Student: The target is the intracellular proteinase inhibitor BsuPI domain-containing protein from Halapricum, possibly just one domain of it.

Target sequence: MATRRSRDMTLDCTLSVEQADGELSITLTATNTGSEPVELTFSDGQTIEAVAEHGSQEIWRYSEGRMFTQALRTERLAPDERLVESVTWSQPPAGGYDVRAWLCANGVDCGATAAVSP

Starting minibinder, 93 residues: QSIYDRLKEISELPPGITTMAQFKAWLKDNLDDVRDLILKEFPGFEDDINTFFDDAFKNVDNAPEDQDMQKFLDIVIIAIEKFLKFLKRKANQ

In silico complex, binder last:
Amino acid sequence: MATRRSRDMTLDCTLSVEQADGELSITLTATNTGSEPVELTFSDGQTIEAVAEHGSQEIWRYSEGRMFTQALRTERLAPDERLVESVTWSQPPAGGYDVRAWLCANGVDCGATAAVSP
Amino acid sequence: QSIYDRLKEISELPPGITTMAQFKAWLKDNLDDVRDLILKEFPGFEDDINTFFDDAFKNVDNAPEDQDMQKFLDIVIIAIEKFLKFLKRKANQ
Repeated sequence: MATRRSRDMTLDCTLSVEQADGELSITLTATNTGSEPVELTFSDGQTIEAVAEHGSQEIWRYSEGRMFTQALRTERLAPDERLVESVTWSQPPAGGYDVRAWLCANGVDCGATAAVSP
Repeated sequence: QSIYDRLKEISELPPGITTMAQFKAWLKDNLDDVRDLILKEFPGFEDDINTFFDDAFKNVDNAPEDQDMQKFLDIVIIAIEKFLKFLKRKANQ
């Protein structure tokens, strides 16, 4: 489990990666750690982005090969509430990678990194 | 028939399409045809292709009743063109 904390004082983002059946399941959890509701706005259906890097080279990006809904969305998180989103990296090549993931919410900087070895 | 010829054929909305229901049905039929052409050209990438087109079909189904049809069609075609570049790059790895 890896932790690269965002600079948003009311949101805490953590990343977990599970490997099964030749796939990596990459899960970002955003928790409202403040005492007030947080409103997250998204420009389209993409809730999170995820990338995998070998050294400094990006070799995989979740959004490549996808088509997201073209609609504004708002998610509201009460105190202690979580937004959990998972994406899959199918058939990752064997090797060591840094996986980075982050919320695609407008004006929000919340993400995390994990080292993986599929 | 080439994928590019098919995309060009569907790039402008036919004049007989006047309702969103007609547009959605027409577009889904054409997307099935494009999927079949891409499946033929990129054997071994069926999971990637089906994932992209499942996304596209969901987008068509969810288009609001007041969606500008030609703008939506343009978005879909641009997304397919980007997806083809992704497939070509992946096929060269």

Every structure and binding outcome here comes from computation, not measurement.

What's the predicted effect of A79R on binding?

Tutor: Negative. The binder's Ala79, on helix 4, rests against Met67 in a target loop. With arginine there, the complex cannot be placed reliably. Perhaps this design does not accommodate the long, charged side chain, but the contacts don't tell us. The starting sequence remains the working design.

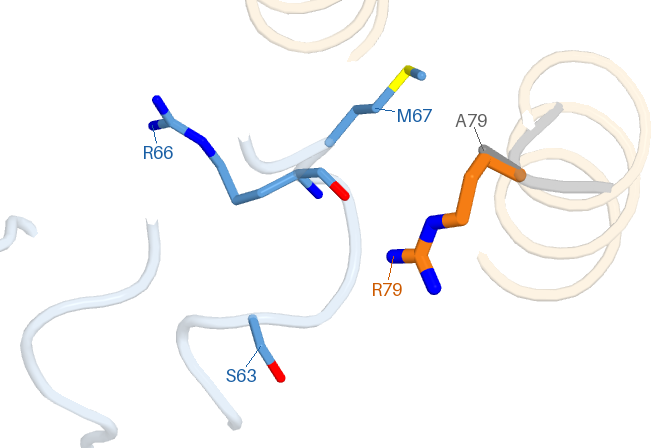
A79R laid onto the earlier pose by target Ser63, Arg66 and Met67, with the old side chain gray, the new one orange and target residues blue. In every panel, a dashed line is a polar contact in that particular model; the text follows the consensus of the predictions, so the two can differ.

Student: Weaker or stronger in the prediction: the binder with D47L+I75F?

Tutor: Much stronger. On helix 4, Ile75 touches only the target's Gln70, while Phe75 reaches Met67 too, and aromatic rings pair well with methionine. On helix 3, Asp47 has no lasting contact, and Leu47 just grazes the target's Ser90. The ring is a plausible explanation, but the substitutions arrive together, so neither can take the credit. Both enter the working design.

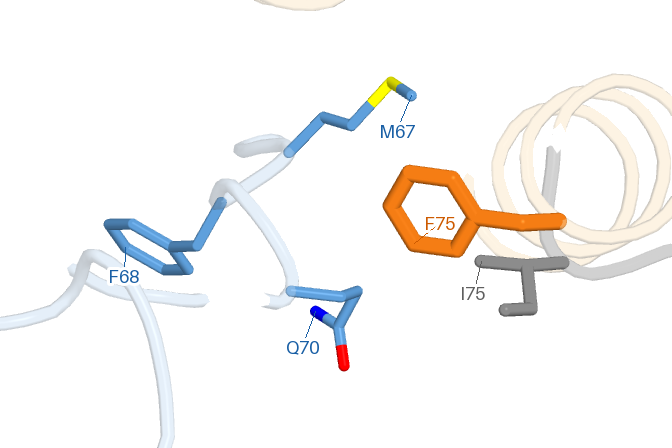
I75F with target Met67, Phe68 and Gln70.

Student: Tell me what D55G+N59R does to predicted affinity.

Tutor: Lowers it sharply. The binder's Asp55 forms a salt bridge with the target's Arg66. It and Asn59, its neighbour on helix 3, also hydrogen-bond to the backbone of target Met67. Glycine has no side chain for either job, and arginine brings positive charge near an already positive residue. No dependable complex emerges, and the pair is dropped.

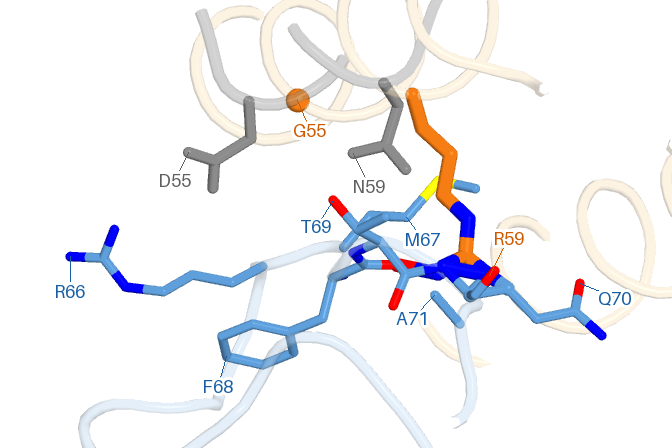
D55G+N59R along the target stretch from Arg66 to Ala71.

Student: Characterise the computed binding outcome of F75G+F86P.

Tutor: Severely impaired, with no settled binding position. The binder loses the ring lying against target Met67 and Gln70, and the one covering target Glu64 and Gly65. Glycine and proline also tend to destabilise helices, so helix 4 itself may suffer. We keep both phenylalanines.

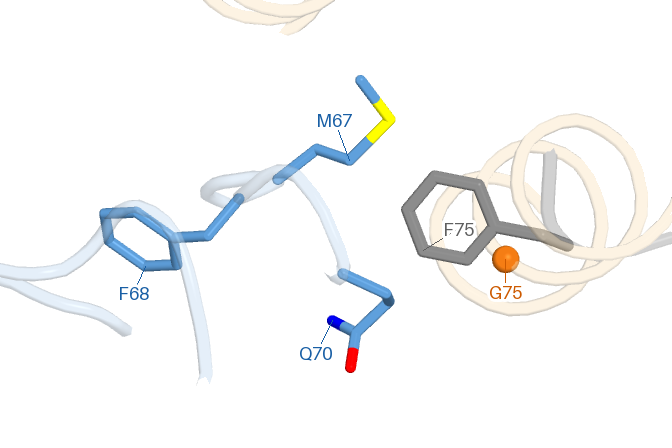
F75G beside target Met67, Phe68 and Gln70.

Student: Is N59Y+F75N predicted to harm or help the complex?

Tutor: Harm it greatly. The binder's Tyr59 still touches target Thr69, but lacks asparagine's backbone hydrogen bond and side-chain contact with Met67. Small, polar Asn75 only brushes the target's Gln70. Both positions let go of Met67, which probably explains the loss, and neither substitution stays.

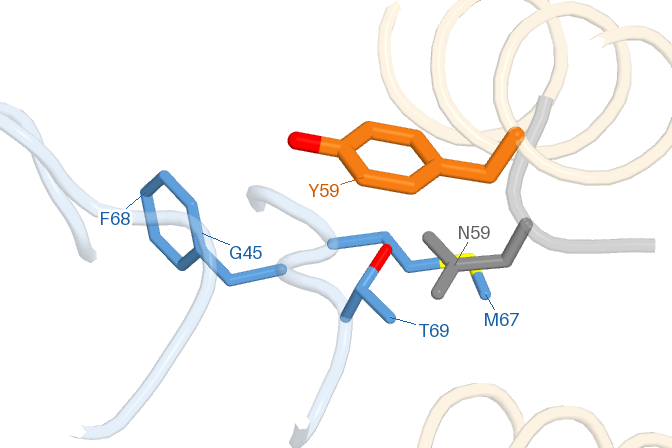
N59Y near target Met67, Phe68 and Thr69.

Student: What's the expected effect of F52S+F75M on binding?

Tutor: Strongly negative. The binder's Phe52, on helix 3, lies against target Arg66 and Met67, and serine is too small to cover that surface. Met75 stays hydrophobic but gives up the flat ring next to Met67. The docking becomes uncertain, so I can't apportion the damage. The working design stands.

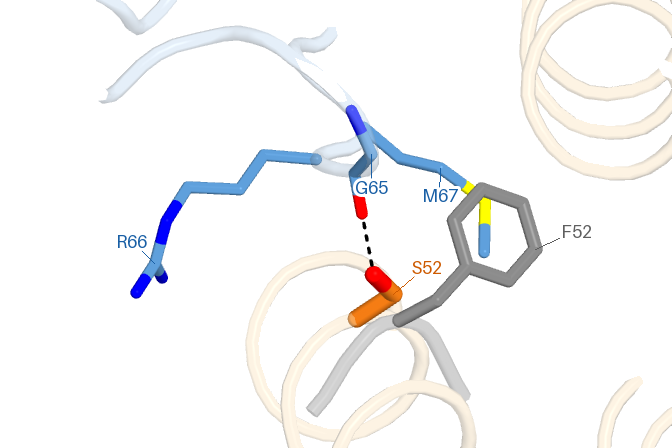
F52S by target Gly65, Arg66 and Met67.

Student: Weaker or stronger, as modelled: the binder with R89L?

Tutor: Far weaker. The binder's Arg89, near the end of helix 4, makes a salt bridge with the target's Glu64. Leucine cannot pair with a carboxylate, and the model no longer finds a convincing complex. As this is a lone substitution, it suggests that the charge pair matters. Arg89 stays.

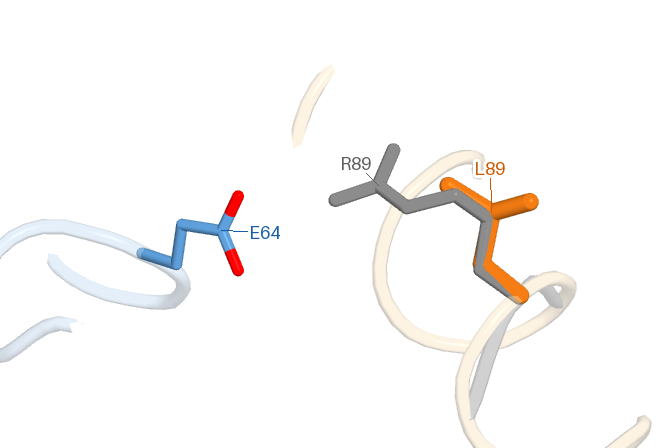
R89L laid onto the earlier pose, opposite target Glu64.

Student: Tell me what T51D does to computed affinity.

Tutor: Lowers it. The binder's Thr51, on helix 3, leans on target Arg66, and Asp51 turns that contact into a salt bridge. That sounds attractive, so the contacts alone don't explain the result. Asp55 already pairs with this arginine, and a second acid nearby may cost more in repulsion and lost hydration than it returns. We retain threonine.

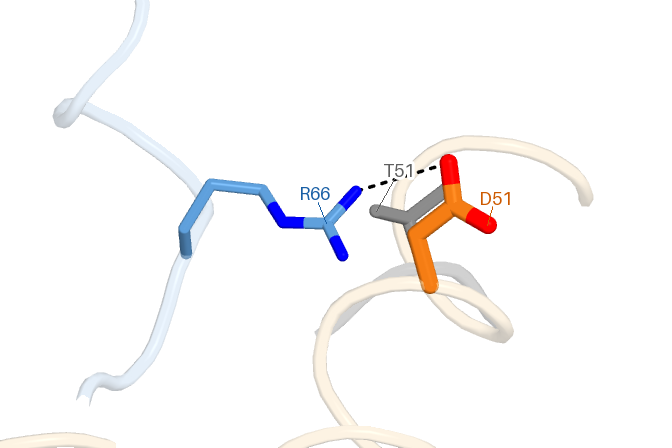
T51D next to target Arg66.

Student: Characterise the predicted outcome of D55N+F83H.

Tutor: Badly impaired binding, without a trustworthy arrangement. Asparagine keeps the shape of the binder's Asp55 but lacks the charge that pairs with target Arg66. On helix 4, Phe83 covers target Gly65, where the absence of a side chain lets a ring approach the backbone; histidine is smaller and more polar. Either could be responsible, and both are discarded.

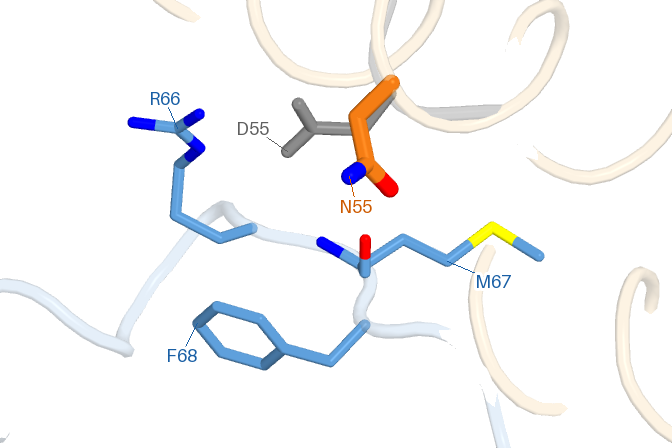
D55N laid onto the earlier pose by target Arg66, Met67 and Phe68.

Student: Is D55W+F75Y harmful or helpful in the model?

Tutor: Very harmful. Tryptophan puts a bulky, neutral ring where the binder's Asp55 engages target Arg66 and the Met67 backbone. Tyrosine adds a hydroxyl to the ring beside target Met67 and Gln70. The partners have no well-defined fit, so tyrosine's own effect is unreadable. Neither carries forward.

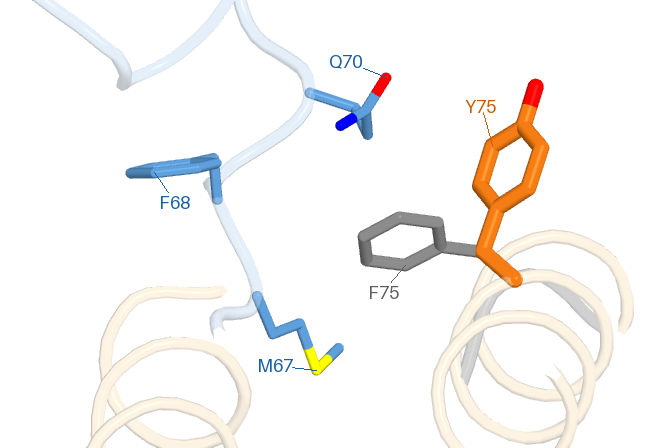
F75Y laid onto the earlier pose near target Met67, Phe68 and Gln70.

Student: What's the computed effect of N59D+F86I?

Tutor: Heavily negative, and the binder's placement is unresolved. Its Asn59 has an amide that can donate a hydrogen bond to the target's Met67 backbone, whereas aspartate can only accept. Branched Ile86 may also cover target Glu64 and Gly65 less well than a flat ring. The working design is unchanged.

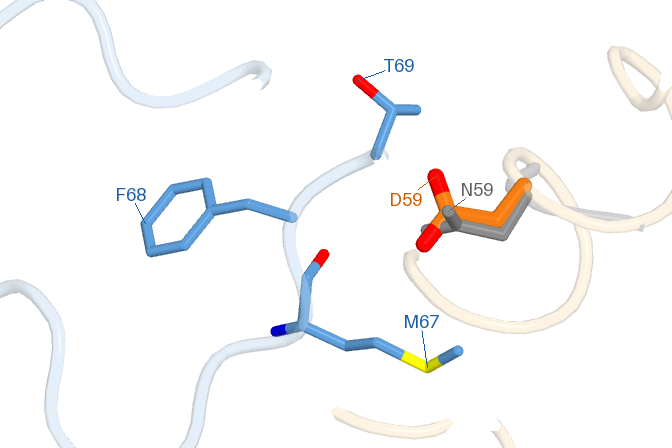
N59D laid onto the earlier pose by target Met67, Phe68 and Thr69.

Student: Weaker or stronger, by prediction: the binder with D55Q+F75Y?

Tutor: Much weaker. The binder's Gln55 still touches target Met67 but loses the backbone hydrogen bond and the Arg66 salt bridge. Tyr75 keeps its neighbours and adds a hydrogen bond to the target's Asp44.

Elsewhere, the binder's Asn59 trades target Met67 for the Phe68 backbone and Gln70, its Phe72 meets Gln70, and its Thr51 leaves Arg66. The binder seems to slip along the loop, with the new contacts failing to compensate. We set this pair aside.

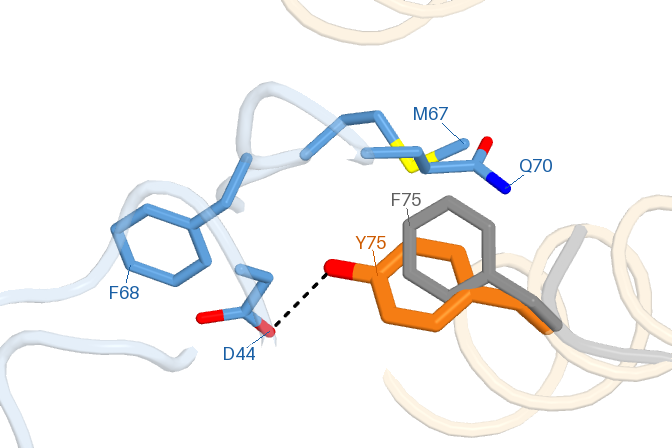
F75Y with target Asp44, Met67, Phe68 and Gln70, the old binder laid onto the new pose.

Student: Tell me what N59M+F86H does to expected affinity.

Tutor: Lowers it. The binder's Met59 preserves contact with target Met67 and Thr69 but cannot make the backbone hydrogen bond. His86 keeps target Glu64 and loses Gly65. Although the binder's Asp55 nestles closer to Arg66, keeping only part of each substituted residue's role appears insufficient. Asn59 and Phe86 remain.

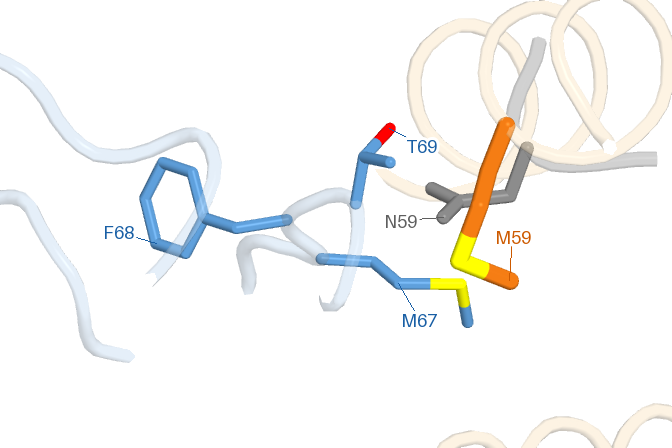
N59M against target Met67, Phe68 and Thr69.

Student: Characterise the modelled outcome of F52W.

Tutor: Greatly impaired binding. Tryptophan is aromatic like the binder's Phe52, yet it yields no credible complex. I infer that the space by target Arg66 and Met67 is particular about shape and may not take the larger double ring. We keep phenylalanine.

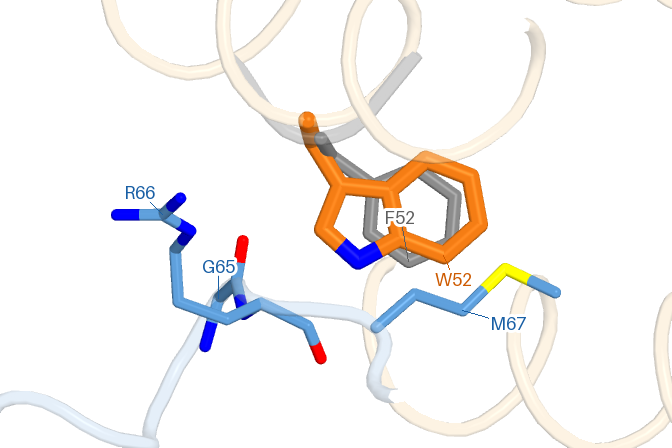
F52W laid onto the earlier pose by target Gly65, Arg66 and Met67.

Student: Is F52R expected to be harmful or helpful?

Tutor: Very harmful, again leaving the docking in doubt. It replaces the hydrophobic ring against target Met67 with a positive charge beside target Arg66. Taken with the serine and tryptophan results, this suggests position 52 needs both phenylalanine's size and its nonpolar character, so it stays.

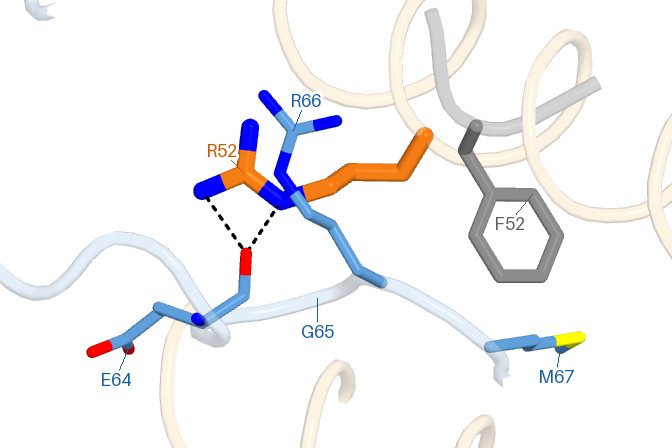
F52R near target Glu64, Gly65, Arg66 and Met67.

Student: What's the predicted effect of F57I or two?

Tutor: Strongly negative. The binder's Phe57, on helix 3, makes no persistent contact with the target, yet isoleucine leaves the complex ill-defined. Interface contacts can't explain that. The ring may support the binder's own fold, holding helix 3 in position. Phe57 is retained.

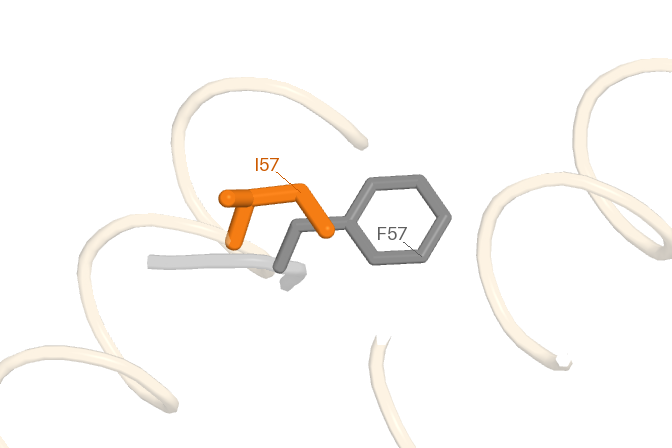
F57I, with no target residue close enough to be drawn.

Student: Weaker or stronger, as computed: the binder with A79L?

Tutor: Far weaker. The binder's Ala79 touches target Met67, and leucine might seem a natural way to enlarge that contact, but no reliable fit results. Its branching close to the helix may crowd the methionine; at any rate, extra hydrophobic bulk isn't enough. The working design holds.

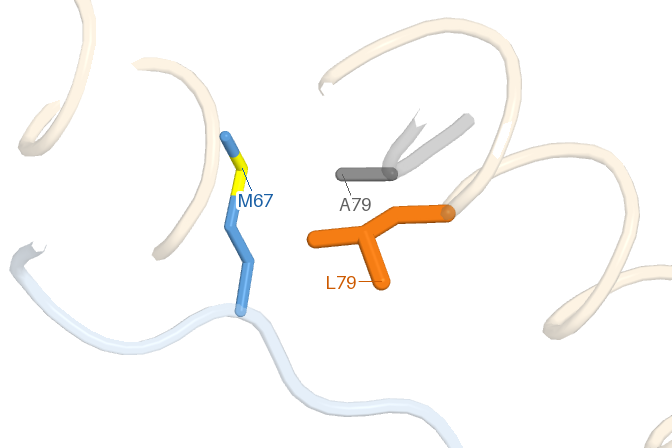
A79L beside target Met67.

Student: Tell me what A79R does to the current working design's predicted affinity.

Tutor: Raises it greatly. The binder's Arg79 keeps alanine's contact with target Met67 and adds hydrogen bonds to the backbones of target Ser63 and Arg66. Unlike leucine, it has a slender stem that can presumably pass the methionine and deliver a polar tip. The binder's Gly44 backbone and Asp48 also gain hydrogen bonds to target Gln91 and Ser90, respectively, and its Asp55 sits more closely against Arg66.

The same substitution is predicted to weaken the starting sequence, which differs only in lacking D47L+I75F. Perhaps Phe75 steadies Met67 so that arginine can fit, though Leu47 may contribute. A79R joins the working design.

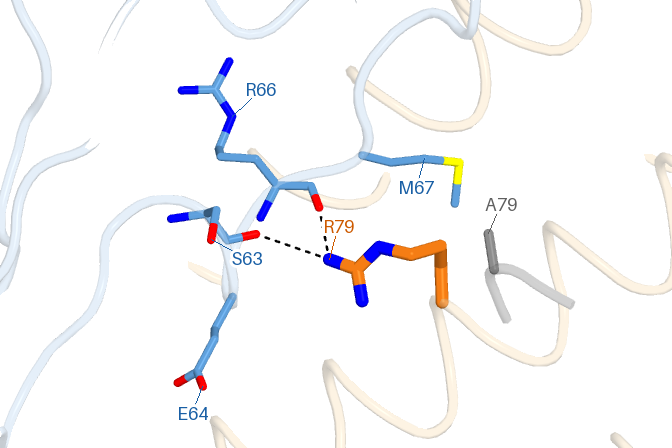
A79R with target Ser63, Glu64, Arg66 and Met67.

Student: Characterise the expected binding outcome of N59D+K82V.

Tutor: Severely impaired, with no clear binding position. Aspartate again removes the binder's hydrogen-bond donor at the target's Met67 backbone. Lys82 has no regular target contact, but valine suits helices less well and could disturb helix 4. Both designs containing N59D fare badly, which casts suspicion on it without isolating it. We drop the pair.

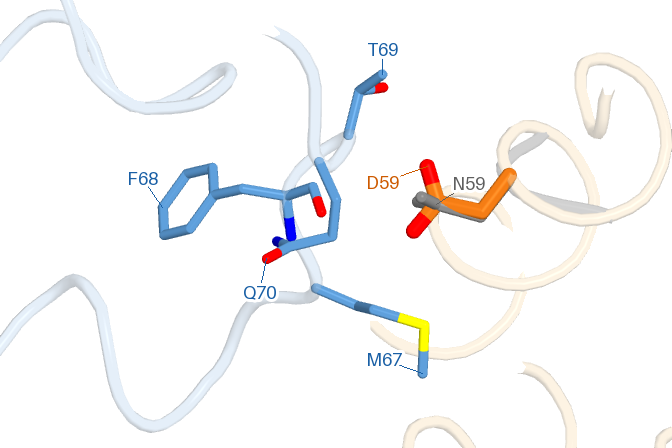
N59D laid onto the earlier pose near target Met67, Phe68, Thr69 and Gln70.

Student: Which design is best overall, and what does this target want?

Tutor: The best carries D47L+I75F+A79R. It has a confidently modelled interface and is predicted to bind far better than the start.

Its sequence: QSIYDRLKEISELPPGITTMAQFKAWLKDNLDDVRDLILKEFPGFELDINTFFDDAFKNVDNAPEDQDMQKFLDFVIIRIEKFLKFLKRKANQ

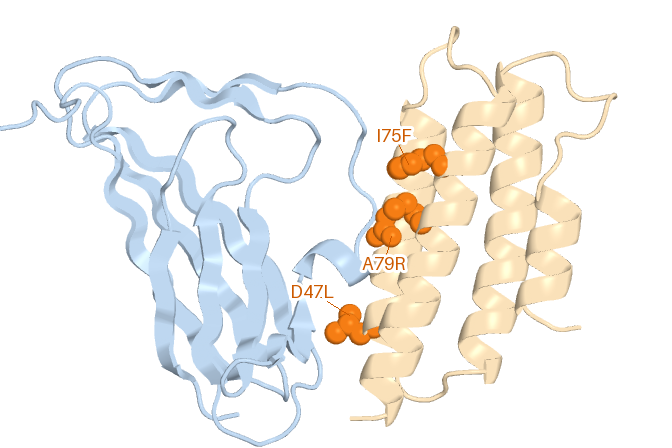
The whole final complex, with the target pale blue, the binder pale orange and side chains that differ from the start as orange spheres.

The predictions favor enclosing the target's Met67 between helices 3 and 4, using phenylalanines at binder positions 52 and 75, little Ala56 and the stem of Arg79. They favor polar groups that reach the nearby target backbone: Asp55 and Asn59 at Met67, and Arg79 at Ser63 and Arg66. That arginine pays off only with Leu47 and Phe75 present.

The target's charges call for complements, with the binder's Asp55 facing Arg66 and its Arg89 facing Glu64. Flat rings at binder positions 83 and 86 cover target Gly65, with Phe86 also reaching Trp60. At the rim, the binder's Gly44, Asp48, Lys90 and Gln93 add hydrogen bonds whose individual worth is untested.

The predictions argue against a second acid at binder position 51, a larger or charged residue at 52, leucine at 79 or 89, and isoleucine for Phe57, even though it lies off the interface. They also favor leaving Asp55, Asn59, Phe75, Phe83 and Phe86 in place, with the caution that their replacements are all judged in pairs.